# An antibody Fv against a bacterial DUF448 domain-containing protein

The surface that this Fv covered on its target, a bacterial DUF448 domain-containing protein, comprised a patch near the N-terminus, a central helix, and a C-terminal helix running into a tail. The heavy chain mainly faced the first two, while the light chain shared the tail with CDR-H3. All structures and outcomes here were computed, and none came from an experiment.

Target sequence: MANLKKILRTCIFCKGKFEQKELLRLKCKDKKLSLYDNLGRSFYVCEACILKFQTMNEKDYKKYEKPLCKECKNKDEYVIQLKEILTDVRYSKSL

Starting Fv: VH: QVQLVQSGAEVKKPGASVKVSCKAFGYTFTSHAIHWVRQAPGQGLEWVGWIEPHFGLINYAQKFQGRVTMTRDTSISTAYMELSRLRSDDTAVYYCARAVGLDFILGIWGQGTMVTVSS VL: DIQMTQSPSSVSASVGDRVTIACRASESISKFLNWYQQRPGKAPQLLIYAASNLLSGVPSRFSGSGSGTDFTLTINSLQPEDFATYYCQQAYNVTFTFGGGTKLEIK

Residues are numbered sequentially along each chain, not by an antibody scheme. Each variant was built on the best design so far, called the template.

## CDR-H3 and its neighbors

The first variant was heavy-chain E52→R + heavy-chain L102→V + light-chain V94→L. E52 had rested against target A48 and L51, L102 against target L24, I50 and V89, and V94 against target T55. This combination was predicted to bind more weakly and was dropped. No reliable pose emerged. Shortening a leucine in a hydrophobic patch or reversing a charge could have hurt, but neither was tested alone.

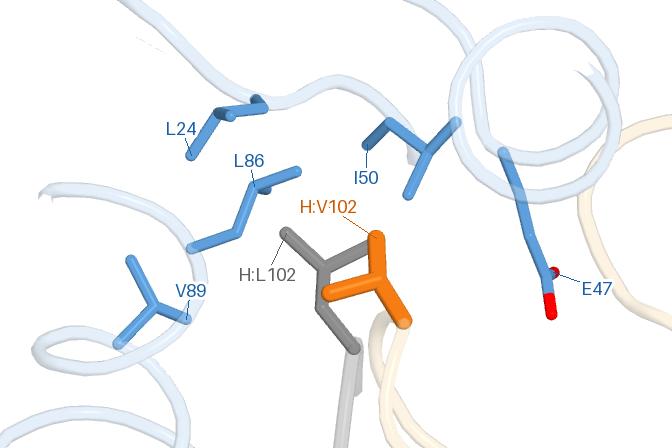
Heavy-chain L102→V is overlaid on the template pose, with the old side chain gray, the new one orange, and target residues including L24, I50 and V89 blue. Only one of the repeated predictions is pictured each time, with dashes for its possible hydrogen bonds; the discussion ignores those that don't recur across predictions.

Heavy-chain F104→P replaced a ring that lay against target L51, Q54 and R90. The mutation was computed to be unfavorable, so the template stayed. The binding geometry was uncertain, but in this setting proline probably could not replace the ring's packing, and it would also have constrained the backbone.

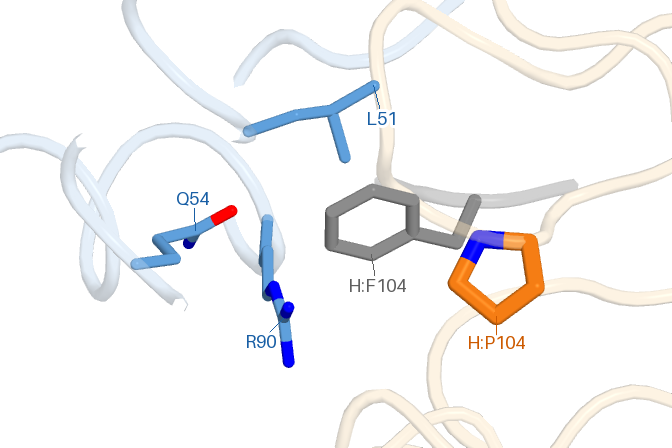
Heavy-chain F104→P is overlaid on the template pose near target L51, Q54 and R90.

Heavy-chain F104→Y added only a hydroxyl to that same ring. It was expected to reduce affinity and was not kept. This complex could not be placed reliably either; perhaps the site lacked room or a hydrogen-bond partner for the hydroxyl.

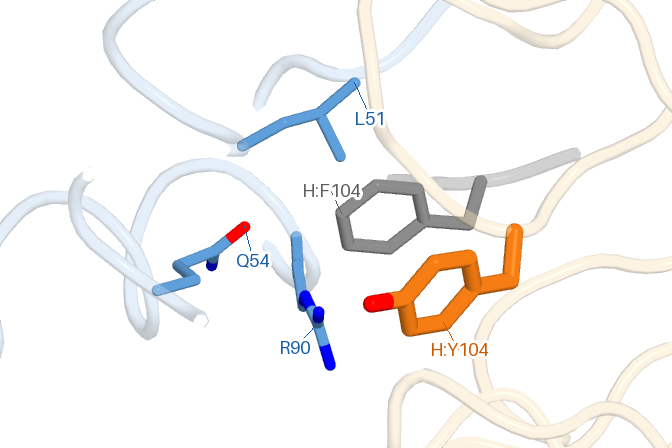
Heavy-chain F104→Y is overlaid on the template pose near target L51, Q54 and R90.

Next came heavy-chain D103→G + light-chain S30→R. D103 had leaned on target R90, and S30 had hydrogen-bonded to target Y91. The pair was predicted to bind far more tightly and became the template. R30 formed a salt bridge with target D88, while G103 only grazed target E47 and L51. The backbone of heavy-chain A33 gained a hydrogen bond to target E47, and heavy-chain S31 took over from H32 in bonding to target E22. Charge pairing and a more flexible loop may both have helped.

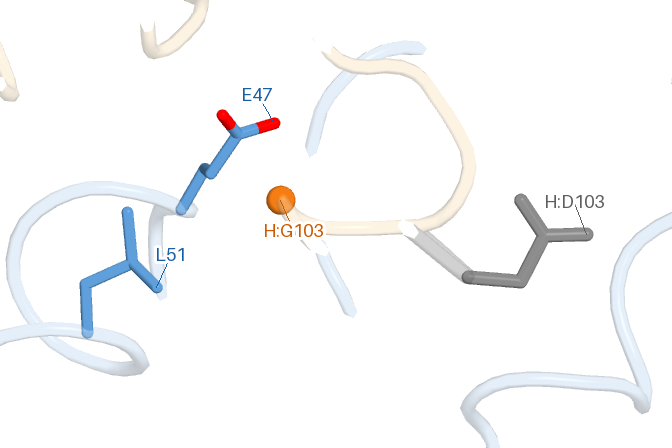
Heavy-chain D103→G appears near target E47 and L51, with the earlier binder overlaid on the new pose.

## The loops around CDR-H3

Heavy-chain W50→F + light-chain A91→Y altered a tryptophan that now covered target L51 and T55, and an alanine whose backbone hydrogen-bonded to target R90. The variant was predicted to destabilize the complex and was set aside. F50 reached only L51, the new tyrosine found no steady partner, and light-chain F32 lost contact with R90. These losses apparently outweighed the contacts that heavy-chain H32 regained with target E22 and E47.

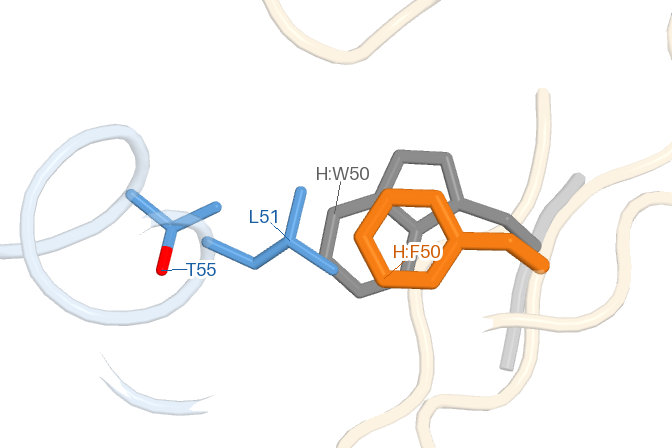
Heavy-chain W50→F is shown beside target L51 and T55.

Heavy-chain A33→L + heavy-chain H54→V + light-chain N93→Q spanned three loops. A33 had made the backbone bond to target E47, H54 had sat against target F18 and A48, and N93 had just brushed target R90. The set was predicted to impair binding severely and was discarded. Without a dependable pose, crowding at position 33 and loss of the histidine's flat ring remained only possible explanations.

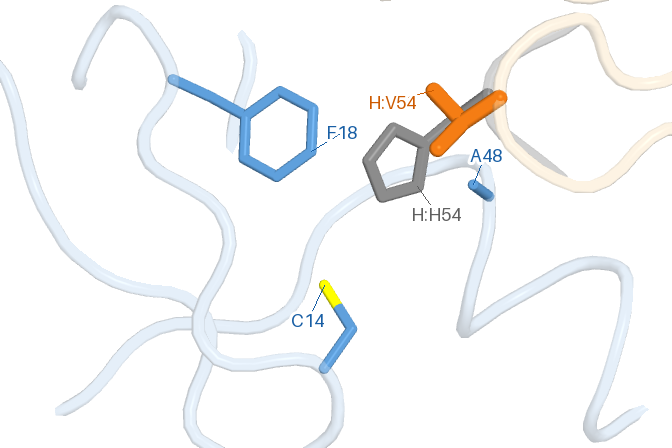
Heavy-chain H54→V is overlaid on the template pose near target C14, F18 and A48.

Light-chain F32→L exchanged a ring that contacted target T87, R90 and Y91. This single mutation was expected to enhance affinity and was carried forward. L32 only skimmed T87 and Y91, and light-chain A91 lost its bond to R90. However, heavy-chain H32 regained its hydrogen bond to target E22, and heavy-chain F104 its contact with target Q54. The smaller residue may have let the heavy chain settle more closely.

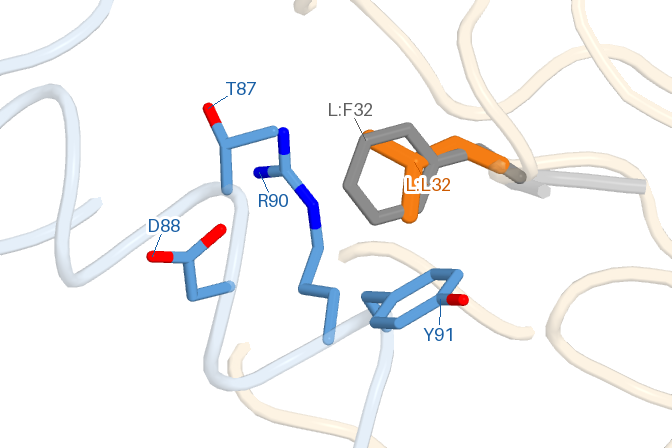
Light-chain F32→L is shown with target T87, D88, R90 and Y91.

## The middle of CDR-H3

Before heavy-chain G103→D + heavy-chain F104→P + light-chain R30→S, the G103 backbone had bonded to target E47 and F104 had covered target L51 and Q54. R30 had by then paired with target E84 and touched target T87. The variant was predicted to bind far more weakly, leaving the template unchanged. It gave no trustworthy structure, and plausibly suffered from giving up the ring and the salt bridge together.

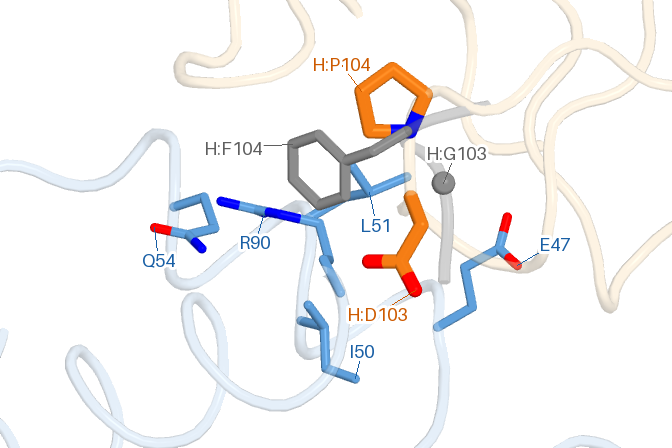
Heavy-chain G103→D + F104→P is overlaid on the template pose near target E47, L51 and Q54.

Heavy-chain A99→R + G103→D + F104→P repeated the two loop mutations, this time leaving light-chain R30 in place and changing an alanine that scarcely reached target E47. The combination was predicted to improve binding and became the template. D103 and P104 now lay against target Y91, and D103 also contacted target S92 and hydrogen-bonded to its backbone. Heavy-chain L102 added contacts with target E22 and L23. R99 itself only grazed target E47, L51 and Q54, so any role it had may have been indirect. The loop seemed to have found a different fit against the tail, one that suited aspartate and proline, though no single mutation could be credited.

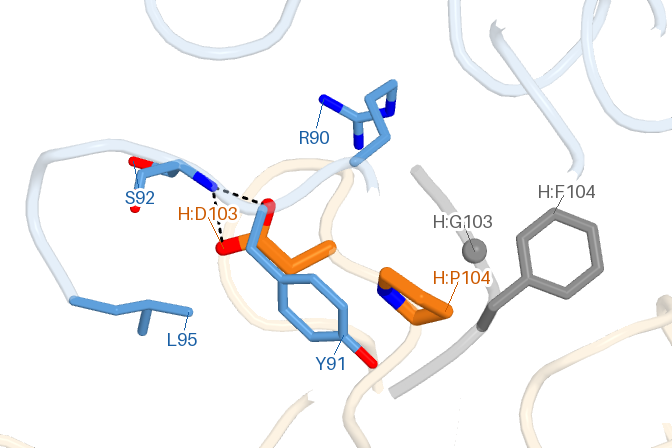
Heavy-chain G103→D + F104→P appears near target R90, Y91, S92 and L95, with the earlier binder overlaid on the new pose.

Heavy-chain I105→L swapped a residue touching target Y91 for its isomer. Predicted binding was essentially unchanged, and the template kept isoleucine. L105 made no consistent target contact, suggesting that this bit of packing contributed little.

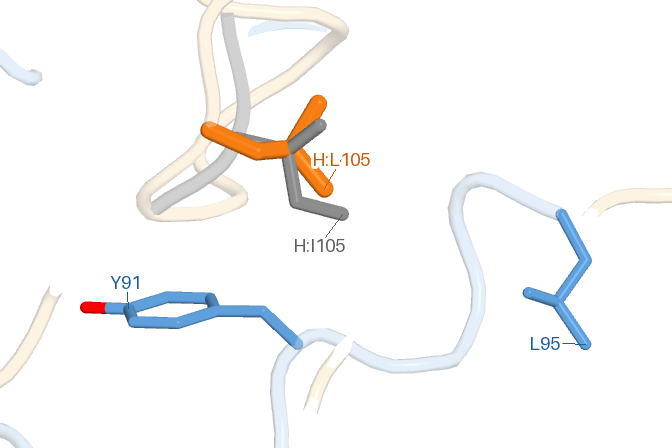
Heavy-chain I105→L is shown near target Y91 and L95.

## CDR-H2, the light chain and the flanks of CDR-H3

In heavy-chain W50→I + N59→L, the tryptophan had spanned target L51 and T55, while the asparagine had hardly reached T55. The pair was computed to be unfavorable and was not adopted. I50 retained only L51, L59 had no steady contact, and light-chain N34 lost a hydrogen bond to target Y91. Like phenylalanine earlier, isoleucine seemed too small to bridge both helix residues.

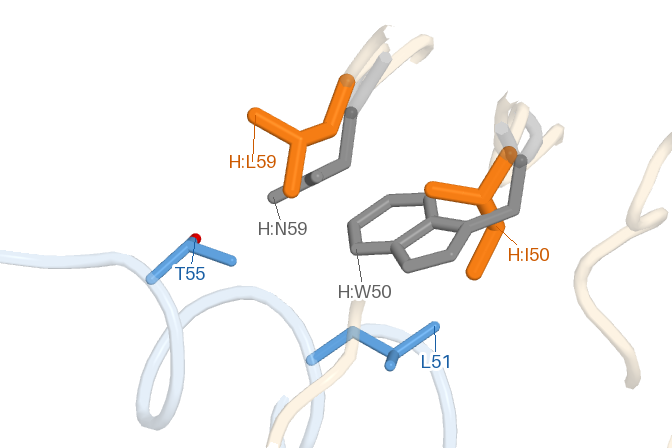
Heavy-chain W50→I + N59→L is shown beside target L51 and T55.

Heavy-chain D103→G + light-chain L32→F changed the aspartate on target Y91 and S92 and the leucine on target T87 and V89. It was predicted to destabilize the complex greatly, so both residues stayed as they were. The binder shifted, leaving G103 with only glancing contacts and F32 on T87 alone. Target Y91 also lost its contacts with heavy-chain I105 and light-chain N34 and Y49, suggesting a disrupted grip on the tail. Glycine had earlier been part of a large predicted gain, so either its value depended on context or the phenylalanine drove this loss.

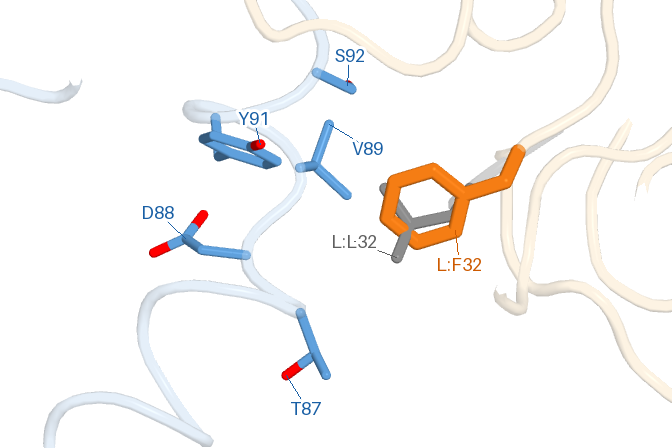
Light-chain L32→F is shown with target residues including T87, V89 and Y91.

Heavy-chain E52→Y + light-chain Y92→Q replaced the glutamate against target A48 and L51 and a tyrosine against target T87. These mutations were expected to reduce affinity sharply and were dropped. No convincing pose was found, though a bulky ring may have crowded the central helix while glutamine offered T87 less surface.

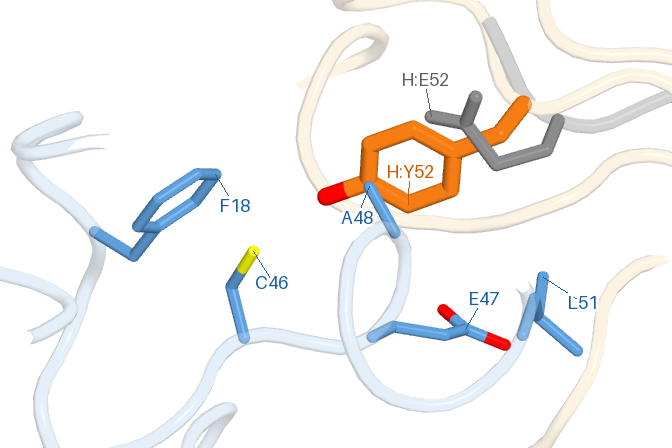
Heavy-chain E52→Y is overlaid on the template pose near target E47, A48 and L51.

Heavy-chain R98→S shortened a residue at the base of CDR-H3 that had only brushed target E22. It was predicted to impair binding, and arginine was retained. In the shifted complex, S98 grazed target L95, which also met heavy-chain H35 and A97. Heavy-chain S31 replaced H32 in bonding to E22, and heavy-chain L102 lost target E22 and L23. The arginine therefore probably helped hold the loop in position.

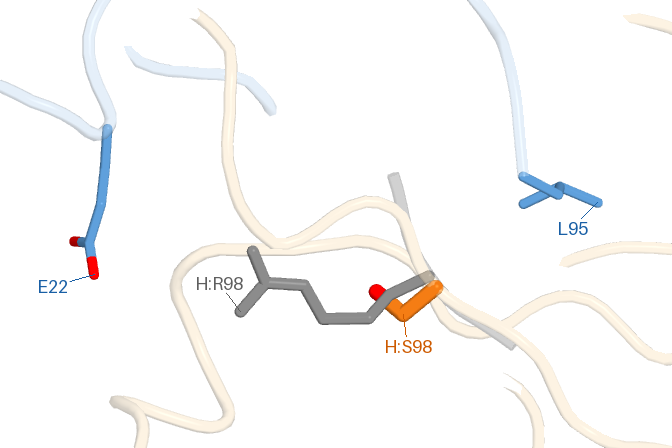
Heavy-chain R98→S is shown with target E22 and L95.

In heavy-chain F55→N + light-chain R30→Y + light-chain Y92→D, the phenylalanine had nestled among target C14, A48, C49 and K52. The arginine had paired with target E84, and the tyrosine had covered target T87. The result was computed to be strongly unfavorable and was not kept. Its pose was unresolved, but removing two packing rings and a salt bridge, while adding negative charge near an acidic helix, offered a likely explanation.

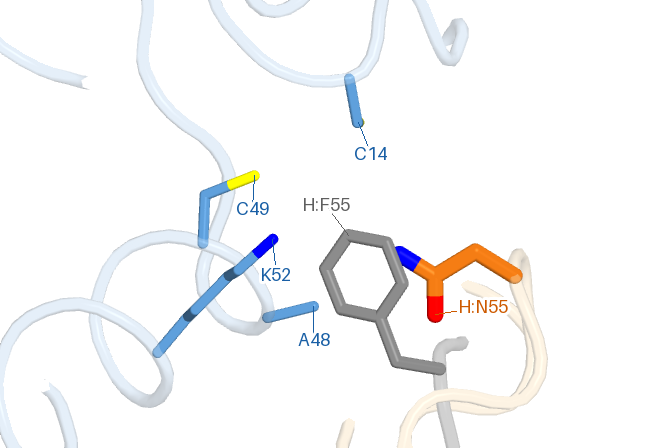
Heavy-chain F55→N is overlaid on the template pose near target C14, A48, C49 and K52.

## The whole interface

The best design differed from the start by heavy-chain A99→R + F104→P and light-chain S30→R + F32→L. It was predicted to bind far more tightly than the starting Fv, with a confidently modelled interface.

Final Fv: VH: QVQLVQSGAEVKKPGASVKVSCKAFGYTFTSHAIHWVRQAPGQGLEWVGWIEPHFGLINYAQKFQGRVTMTRDTSISTAYMELSRLRSDDTAVYYCARRVGLDPILGIWGQGTMVTVSS VL: DIQMTQSPSSVSASVGDRVTIACRASESIRKLLNWYQQRPGKAPQLLIYAASNLLSGVPSRFSGSGSGTDFTLTINSLQPEDFATYYCQQAYNVTFTFGGGTKLEIK

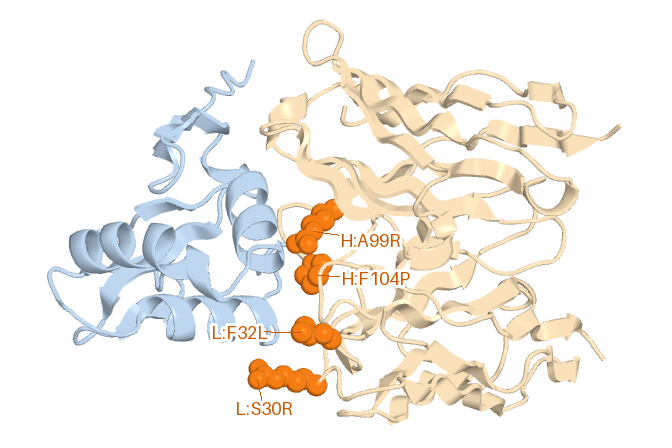
The final complex shows the target in pale blue and the binder in pale orange, with side chains that differ from the start as orange spheres.

Around the central helix, the predictions favored broad rings at heavy-chain W50, H54 and F55, alongside E52, a small A33 and a full-length hydrophobic L102. These were changed only in combinations, so their individual importance remained an inference. Heavy-chain H32 and the A33 backbone supplied hydrogen bonds to the target's acidic E22 and E47 patch.

Toward the C-terminus, they favored a positive light-chain R30 near target E84 or D88, and leucine over phenylalanine at light-chain position 32. Target Y91 was held by heavy-chain D103 and P104 and light-chain N34, Y49 and A50, while heavy-chain position 105 accepted isoleucine or leucine.

The predictions argued against shrinking the CDR-H2 rings, putting bulky residues at heavy-chain position 52, or trimming heavy-chain R98 despite its slight contact. They favored heavy-chain P104 only in the design that also carried R99 and D103, so that loop is best treated as a unit.